# Tuning a nanobody against yeast prefoldin subunit 4

The target is prefoldin subunit 4 from Saccharomycetales, part of a chaperone complex that assists protein folding. The binder is a 120-residue nanobody, numbered sequentially along its chain rather than by an antibody scheme.

Target sequence: MAISILNKLNEERSQKNQVEVTFEDQKKINEFSKLISKKDSLTLELNKQKQEKEYLADVSLEIELIDEDELINYKISNAFIKLKQSDAVEKLEKDGELLDLEIGKLDEQMDEIDSKLSSLKTELYTKFGDNINLER

Starting design: DVQLVESGGGLVQAGGSLGLSCAASGTSFFLATMGWYRQAPGKQREMVATSDSRDETDYADSAKGRFTISRDNAKNTVYLQMNSLKPEDTAVYYCNYERRRGRRGNPEYWGQGTQVTVSS

Computed backbone of the complex, before any changes:
């Protein structure tokens, strides 16, 4: 992405206009591309965590209907272990709480990236106008 | 000990906006349905908006299109953004927590309320 953007700018500079691509401009374009890649990676992780959250919430609602002294199969990593319903509910609440914290952390990282992307996009379009395309 | 604390209430002109928040301690939102309710003088408490544990929302007809509930489970906080406020929205606004428990019914907690006054 960064190399493609830089190649396109260099072609347009030589053909149409006089706007020079400086080293600092190259650094901004590289940072933009890096942030896009990181955003894509974080988006995938965020979606995975949200799907796990929905799964845990569904399981929690189902096991709340079971007597607290009954044994149920509870998934830990890739294995199942038998737990009393009351122990499984407690574990699920703790796991769900940790999952909410991780989702919140990922959301904060995404917000920071979106802010930086917006700022970089504004700077680069101000300087290069129609000679740059930062949209996917 | 579960505690819910509302903030953000105040006096605002008709047509204005106000954001409420409710911070919870002593519990987690993971399996909770969070809600905003209001009570005007001489009226019964009524639902304004709810957000369940799957982030599905429901709104009273009087709030649709003007109010937005949102929640941040990592911060144990629920929000109500109120836009296009009318004098009829004047009320004490309450935060509500509800969670289904299979053993002894659904624990439910209320905040102390925050006053919203909309002047004409």
């Amino acid at each position: 992405m960064a190399i493609s953007i830089l190649n396109k700018l260099n072609e347009e500079r030589s053909q149409k206009n006089q706007v020079e691509v400086t080293f600092e401009d190259q650094k901004k374009i590289n940072e933009f591309s890096k942030l896009i890649s990181k955003k894509d990676s974080l988006t995938l992780e965020l979606n995975k965590q949200k799907q796990e959250k929905e799964y845990l919430a569904d399981v929690s609602l189902e096991i709340e209907l079971i007597d607290e002294d009954e044994l149920i199969n509870y998934k830990i990593s890739n294995a199942f272990i038998k737990l009393k319903q009351s122990d499984a509910v407690e574990k699920l609440e703790k796991d769900g709480e940790l999952l909410d914290l991780e989702i919140g952390k990922l959301d904060e990282q995404m917000d920071e990236i979106d802010s930086k992307l917006s700022s970089l996009k504004t700077e680069l379009y101000t300087k290069f106008g129609d000679n740059i395309n930062l949209e996917r | 000990d579960v505690q819910l604390v509302e903030s953000g209430g105040g006096l605002v002109q008709a047509g204005g906006s106000l954001g409420l928040s409710c911070a919870a301690s002593g519990t987690s939102f993971f399996l909770a349905t969070m809600g905003w309710y209001r009570q005007a003088p001489g009226k019964q408490r009524e639902m304004v908006a709810t957000s369940d544990s799957r982030d599905e929302t429901d709104y009273a007809d009087s709030a649709k299109g003007r109010f937005t509930i949102s929640r941040d489970n990592a911060k144990n906080t629920v929000y109500l953004q109120m836009n296009s406020l009318k004098p009829e929205d004047t009320a004490v606004y309450y935060c509500n927590y509800e969670r289904r428990r299979g053993r002894r019914g659904n624990p439910e907690y209320w905040g102390q309320g925050t006053q919203v006054t909309v002047s004409s």

The nanobody sits on an acidic, largely helical surface. In CDR1, F30 lies against target K53, L56, A57 and G96, flanked by S28 on target E97 and L31 on target A57 and S60. R54 in CDR2 forms a salt bridge with target D58. In CDR3, R99 pairs with target E64 and E93, and the G102 backbone hydrogen-bonds to target E64. Framework residues N73 and A74 meet target D100 and L101, respectively.

Nothing here is measured: structures are modelled, and every effect comes from comparing predicted interfaces. Each round makes replacements in the current lead, initially the starting design.

## Round 1: F30→L

Leucine replaces the CDR1 phenylalanine that rests on target K53, L56, A57 and G96. Predicted affinity decreases sharply, and the model finds no reliable placement for the binder. Leucine is hydrophobic too, so the site probably needs the ring's size or flat shape, which suits the open surface over a glycine.

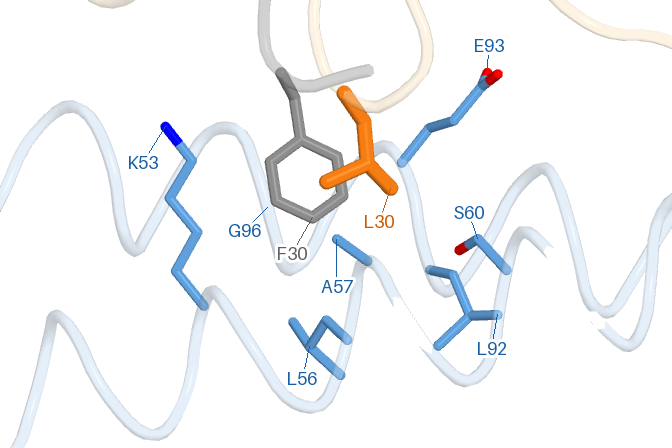
F30→L near target K53, L56, A57 and G96, with the old side chain gray, the new one orange and target residues blue. Here and below, any dashes link polar atoms that lie close in one sampled model; a bond that most other predictions lack is treated as absent in the text.

## Round 2: F30→L/R103→Y

The same leucine comes with a tyrosine at CDR3 position 103, where arginine has no stable partner. The design ranks far worse, again without a dependable pose. F30→L alone does as much, so little is learned about the tyrosine.

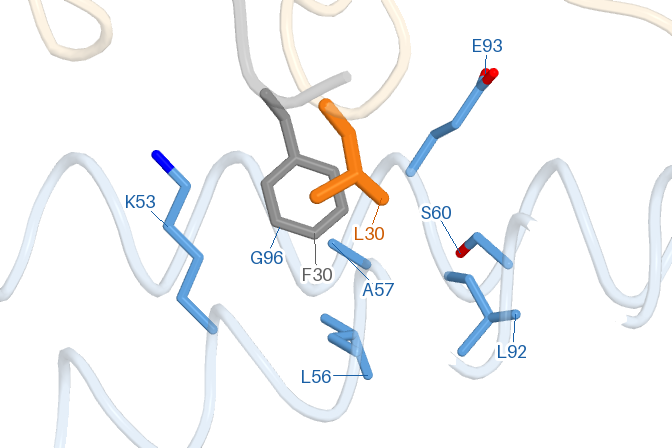
F30→L beside target L56, A57 and G96.

## Round 3: R54→G/R99→K

Both replaced arginines form salt bridges, R54 to target D58 and R99 to target E64 and E93. The modelled interaction gets weaker. G54 makes no lasting contact, K99 keeps E93 but not E64, and binder N73 loses its hydrogen bond to target D100. Leaving D58 unpaired is a plausible cost, though the replacements cannot be separated.

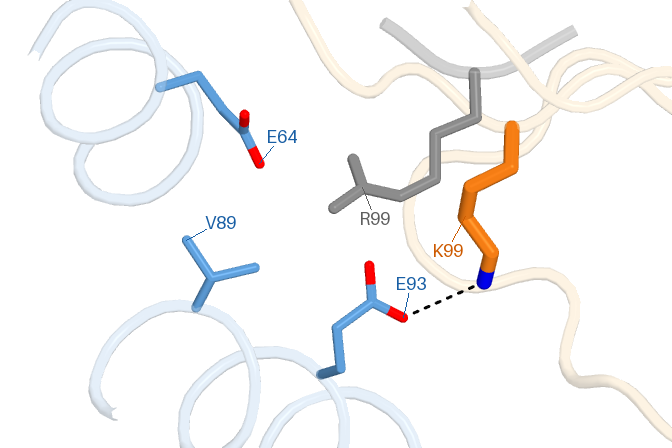
R99→K with target E64, V89 and E93.

## Round 4: F30→V/R54→Q/G102→E

These replacements involve the ring on target L56 and G96, the salt bridge to target D58 and the backbone bond to target E64. Together they are predicted to impair binding severely, and the pose becomes uncertain. Losing the ring may suffice, but the design also gives up a positive charge and adds a negative one against an acidic surface.

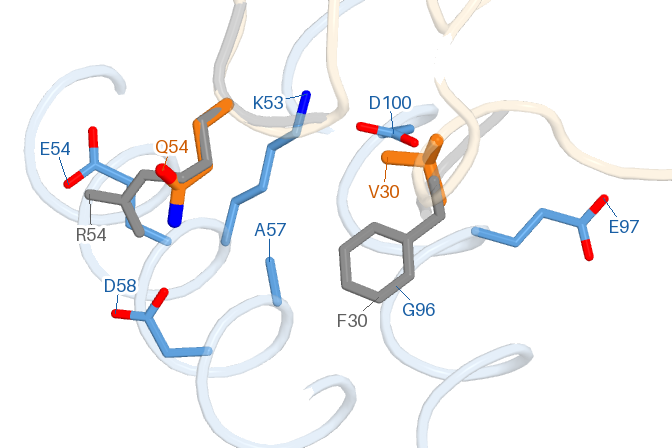
F30→V/R54→Q laid onto the earlier pose, near target K53, A57, D58 and G96.

## Round 5: F30→N

A small polar amide replaces the ring lying across target K53, L56, A57 and G96. The modelled interaction gets much weaker, with no trustworthy pose. Like leucine, asparagine presumably cannot cover the patch as phenylalanine does.

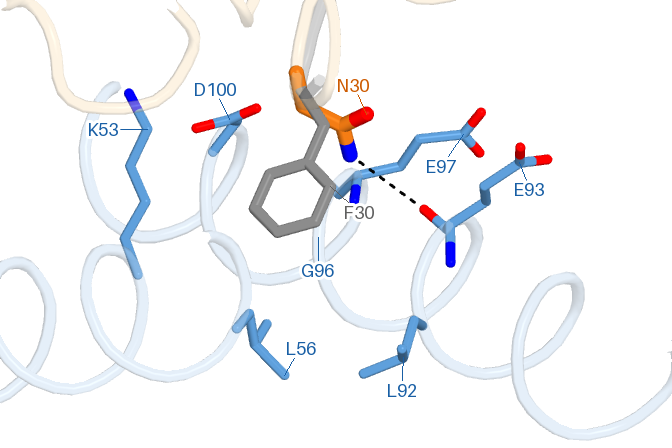
F30→N near target K53, L56 and G96.

## Round 6: R99→Q

Neutral glutamine replaces the arginine that bridges target E64 and E93. Predicted affinity increases, and this becomes the current lead.

Q99 hydrogen-bonds to target E93. Binder R100 takes over the salt bridge to target E64, the R101 backbone bonds to target Q85, and S28 gains contact with target E93, while L31 leaves target S60. A shorter, uncharged residue may let the arginine-rich loop settle more favorably.

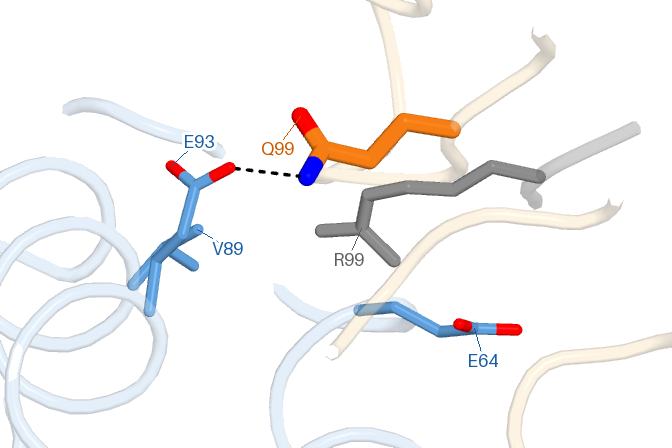
R99→Q with target E64, V89 and E93.

## Round 7: S28→T/L31→Y/Y97→I

S28 rests on target E93 and E97, L31 lies against target E93, and Y97 in CDR3 only grazes it. The variant ranks far worse and cannot be placed with confidence. Extra bulk on both sides of binder F30 might disturb its seating, but no single cause is isolated.

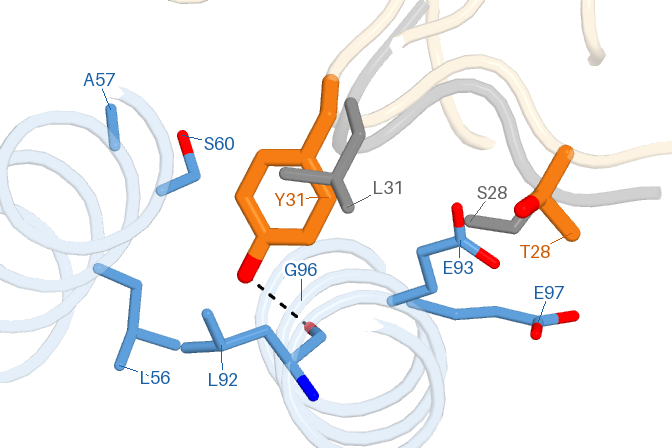
L31→Y/S28→T near target L92, E93 and E97.

## Round 8: R54→K/N106→I

R54 pairs with target D58, while N106 in CDR3 has no regular partner. Predicted affinity decreases steeply.

K54 keeps the salt bridge, and I106 stays clear of the target. Binder F30 and L31 regain target A57 and S60, but the contacts S28, R100 and R101 acquired in round 6 disappear. Isoleucine may reshape CDR3 indirectly, since the replaced residues' own contacts do not explain the drop.

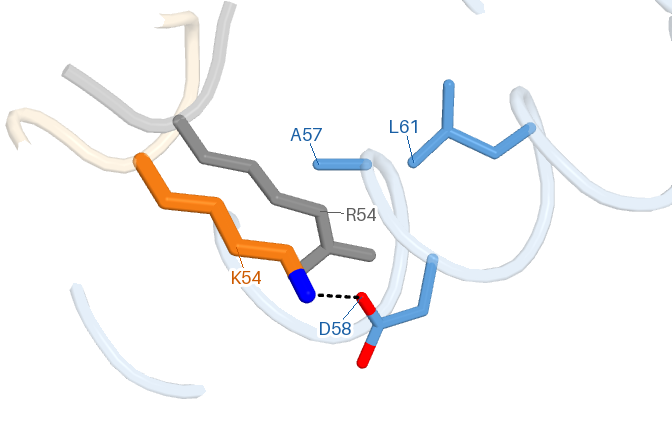
R54→K with target A57, D58 and L61.

## Round 9: R54→P/G102→D/R103→M

R54 pairs with target D58, and G102 brushes target E64, I66, E68 and Q85. R103 now runs along target residues 65–68, forming a salt bridge with D67. The modelled interaction gets far weaker, and no convincing pose emerges. Removing positive charges while adding an aspartate probably suits this acidic face poorly, and proline may also distort CDR2.

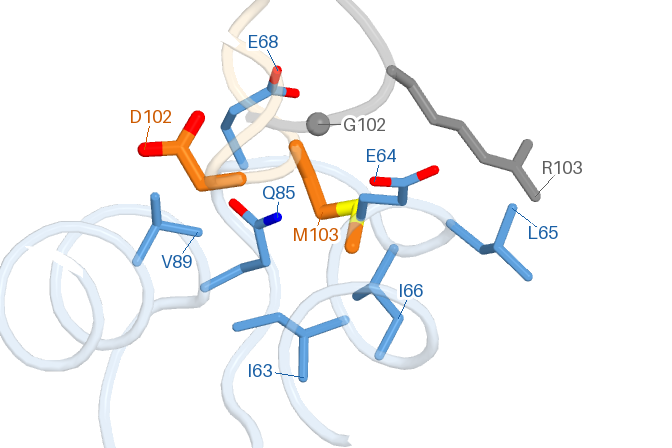
R103→M/G102→D laid onto the earlier pose, near target E64, L65, I66 and E68.

## Round 10: S53→K/R54→K/G102→S

Binder S53 has no consistent contact, R54 pairs with target D58, and G102 skims the region around target E68. The combination is predicted to improve binding and becomes the current lead.

Binder K53 hydrogen-bonds to target S60, lies against L61 and forms a salt bridge with E64, which binder R100 gives up. K54 holds target D58, and S102 hydrogen-bonds to target E68 as the R103 and R104 backbones let go of it. R103 gains a backbone bond to target I66, and L31 reaches target L92. The new polar contacts probably help, although none is tested alone. Lysine at 54 is evidently tolerated here, which casts more suspicion on N106→I in round 8.

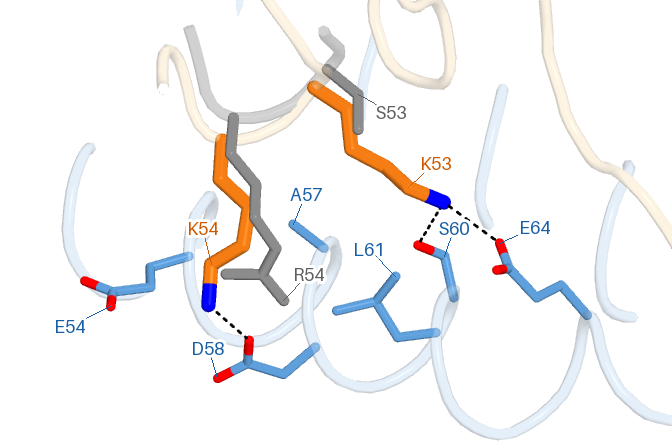
R54→K/S53→K with target D58, S60, L61 and E64.

## Round 11: F30→R/Q99→N

F30 now covers target K53, L56, L92 and G96, and Q99 hydrogen-bonds to target E93. The design ranks much worse, with its placement unresolved. A charged, flexible arginine is probably a poor substitute for the ring despite the nearby acids. The asparagine's effect is unknown.

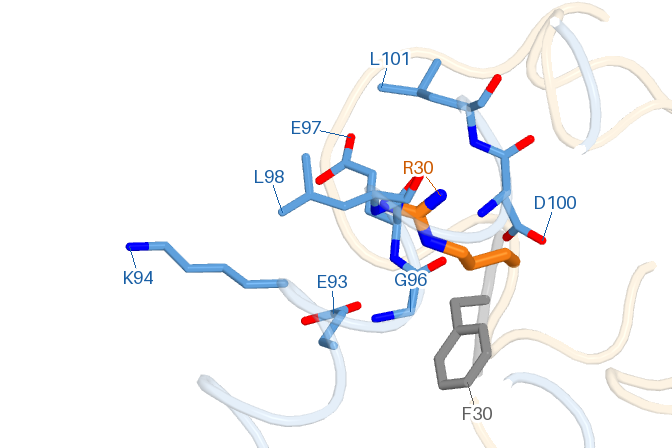
F30→R laid onto the earlier pose, near target E93, G96, E97 and D100.

## Round 12: S28→T/L31→F/S102→N

S28 touches target E93 and E97, L31 touches target L92 and E93, and S102 hydrogen-bonds to target E68. Predicted affinity decreases.

T28 only grazes E97, and N102 touches E68 without the hydrogen bond. F31 adds target S60 and binder R103 gains a bond to the target L65 backbone, but F30 loses target L92. The larger side chains may fit less snugly, though their effects are mixed together.

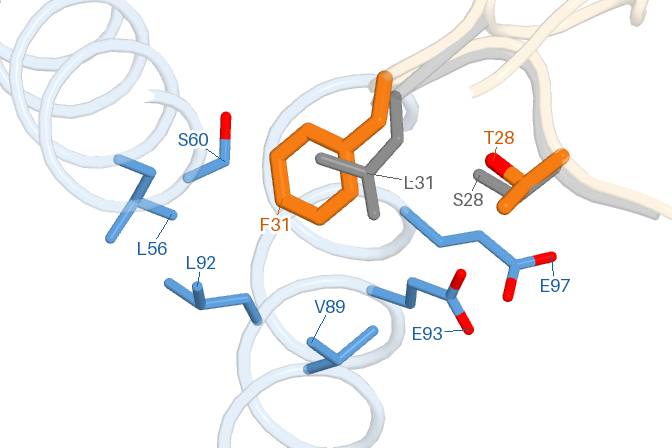
L31→F/S28→T with target S60, L92, E93 and E97.

## Round 13: S28→H/F30→M/R101→P

S28 and F30 seat CDR1 around target E97 and G96. R101 bonds to target Q85 through its backbone, lies on V89 and pairs with E93. The replacements are predicted to impair binding greatly.

The binder adopts a different pose. H28 hydrogen-bonds to target E52, M30 meets target Y55, L56, V59, Y74 and K75, and P101 rests on target Y55, D58 and V59. Losing both the ring and the arginine probably leaves too little to hold the original site.

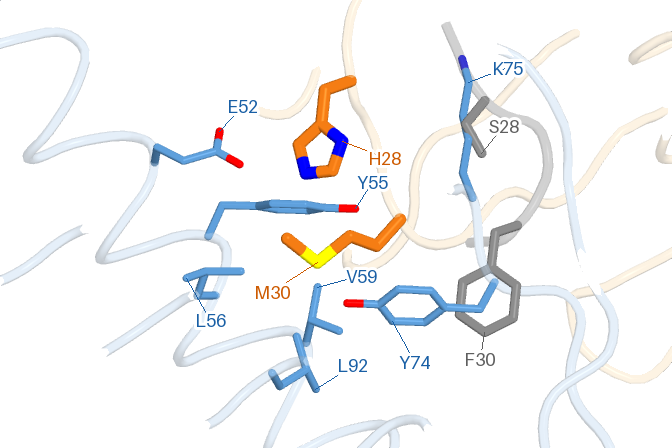
F30→M/S28→H with the old binder laid onto the new pose, near target E52, Y55, V59 and Y74.

## Round 14: S28→E/R100→K/R103→K

S28 lies on target E93 and E97, and R100 on target E64. R103 makes backbone bonds to target E64 and I66 and a salt bridge to D67. The modelled interaction gets much weaker, leaving no credible pose. A glutamate beside target glutamates is likely to be repelled, and the lysines may not reproduce arginine's broader contacts.

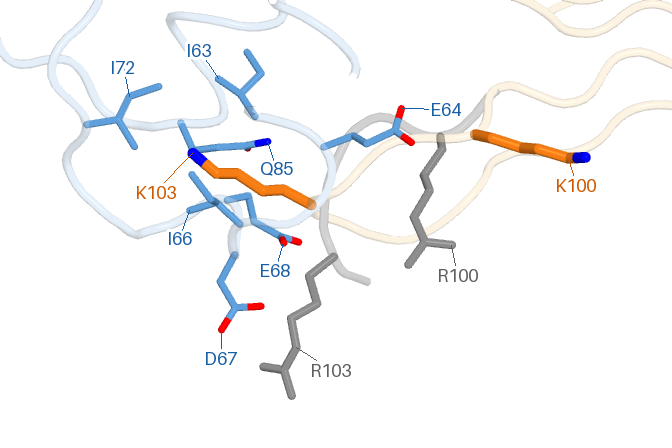
R103→K/R100→K laid onto the earlier pose, near target E64, I66 and D67.

## Round 15: F29→L/Q99→V

F29 in CDR1 has no persistent target contact, while Q99 hydrogen-bonds to target E93. The variant ranks better and becomes the current lead.

Neither new residue holds a contact with the target, and binder K53 loses its touch on target L61, so the contacts do not explain the gain. Either replacement might favor a suitable loop shape. The Q99 hydrogen bond appears dispensable.

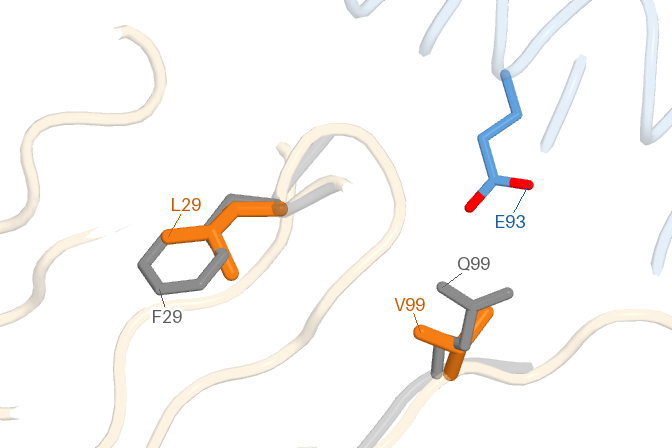
Q99→V/F29→L with target E93.

## Round 16: D55→E/E98→H/E108→D

Binder D55 just reaches target K53, while E98 and E108 have no settled partners. Predicted affinity is essentially unchanged, so the current lead stays. The longer E55 forms a salt bridge with target K53, and H98 and D108 remain out of contact. The new bridge may be too exposed to add much, or the other replacements may offset it.

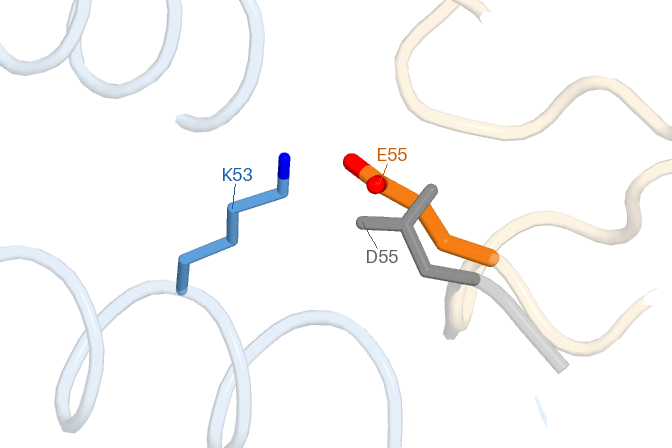
D55→E with target K53.

## The final design

The best design is the one from round 15, carrying F29→L/S53→K/R54→K/R99→V/G102→S relative to the start. It ranks far better than the starting design, and its interface is predicted with confidence.

Final sequence: DVQLVESGGGLVQAGGSLGLSCAASGTSLFLATMGWYRQAPGKQREMVATSDKKDETDYADSAKGRFTISRDNAKNTVYLQMNSLKPEDTAVYYCNYEVRRSRRGNPEYWGQGTQVTVSS

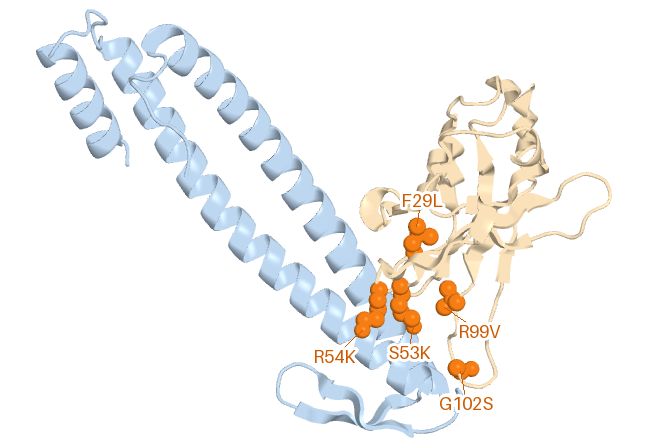
The final complex, with the target pale blue, the binder pale orange and side chains that differ from the start as orange spheres.

## What this target wants

The predictions favor phenylalanine at binder position 30, covering target K53, L56, L92 and G96. Every design lacking it ranks far worse, including those with leucine or asparagine as the only change. Beside it, small S28 and aliphatic L31 fare better than the bulkier combinations tried. Framework N73 and A74 contact target D100 and L101 but are never varied.

Around the ring, the modelled interface favors positive charges facing the target's acids. Binder K53 pairs with target E64, binder K54 with target E54 and D58, R101 with target E93, and R103 and R104 with target D67. R103 also makes backbone bonds to target E64 and I66, while S102 offers a small hydrogen-bond donor to target E68. Charge is not needed everywhere: at binder position 99, neutral glutamine outranks arginine, and the best design has valine.

The predictions argue against removing the ring, stripping the positive charge from binder position 54, or placing acids at binder positions 28 and 102, although the evidence on charge comes from combined replacements.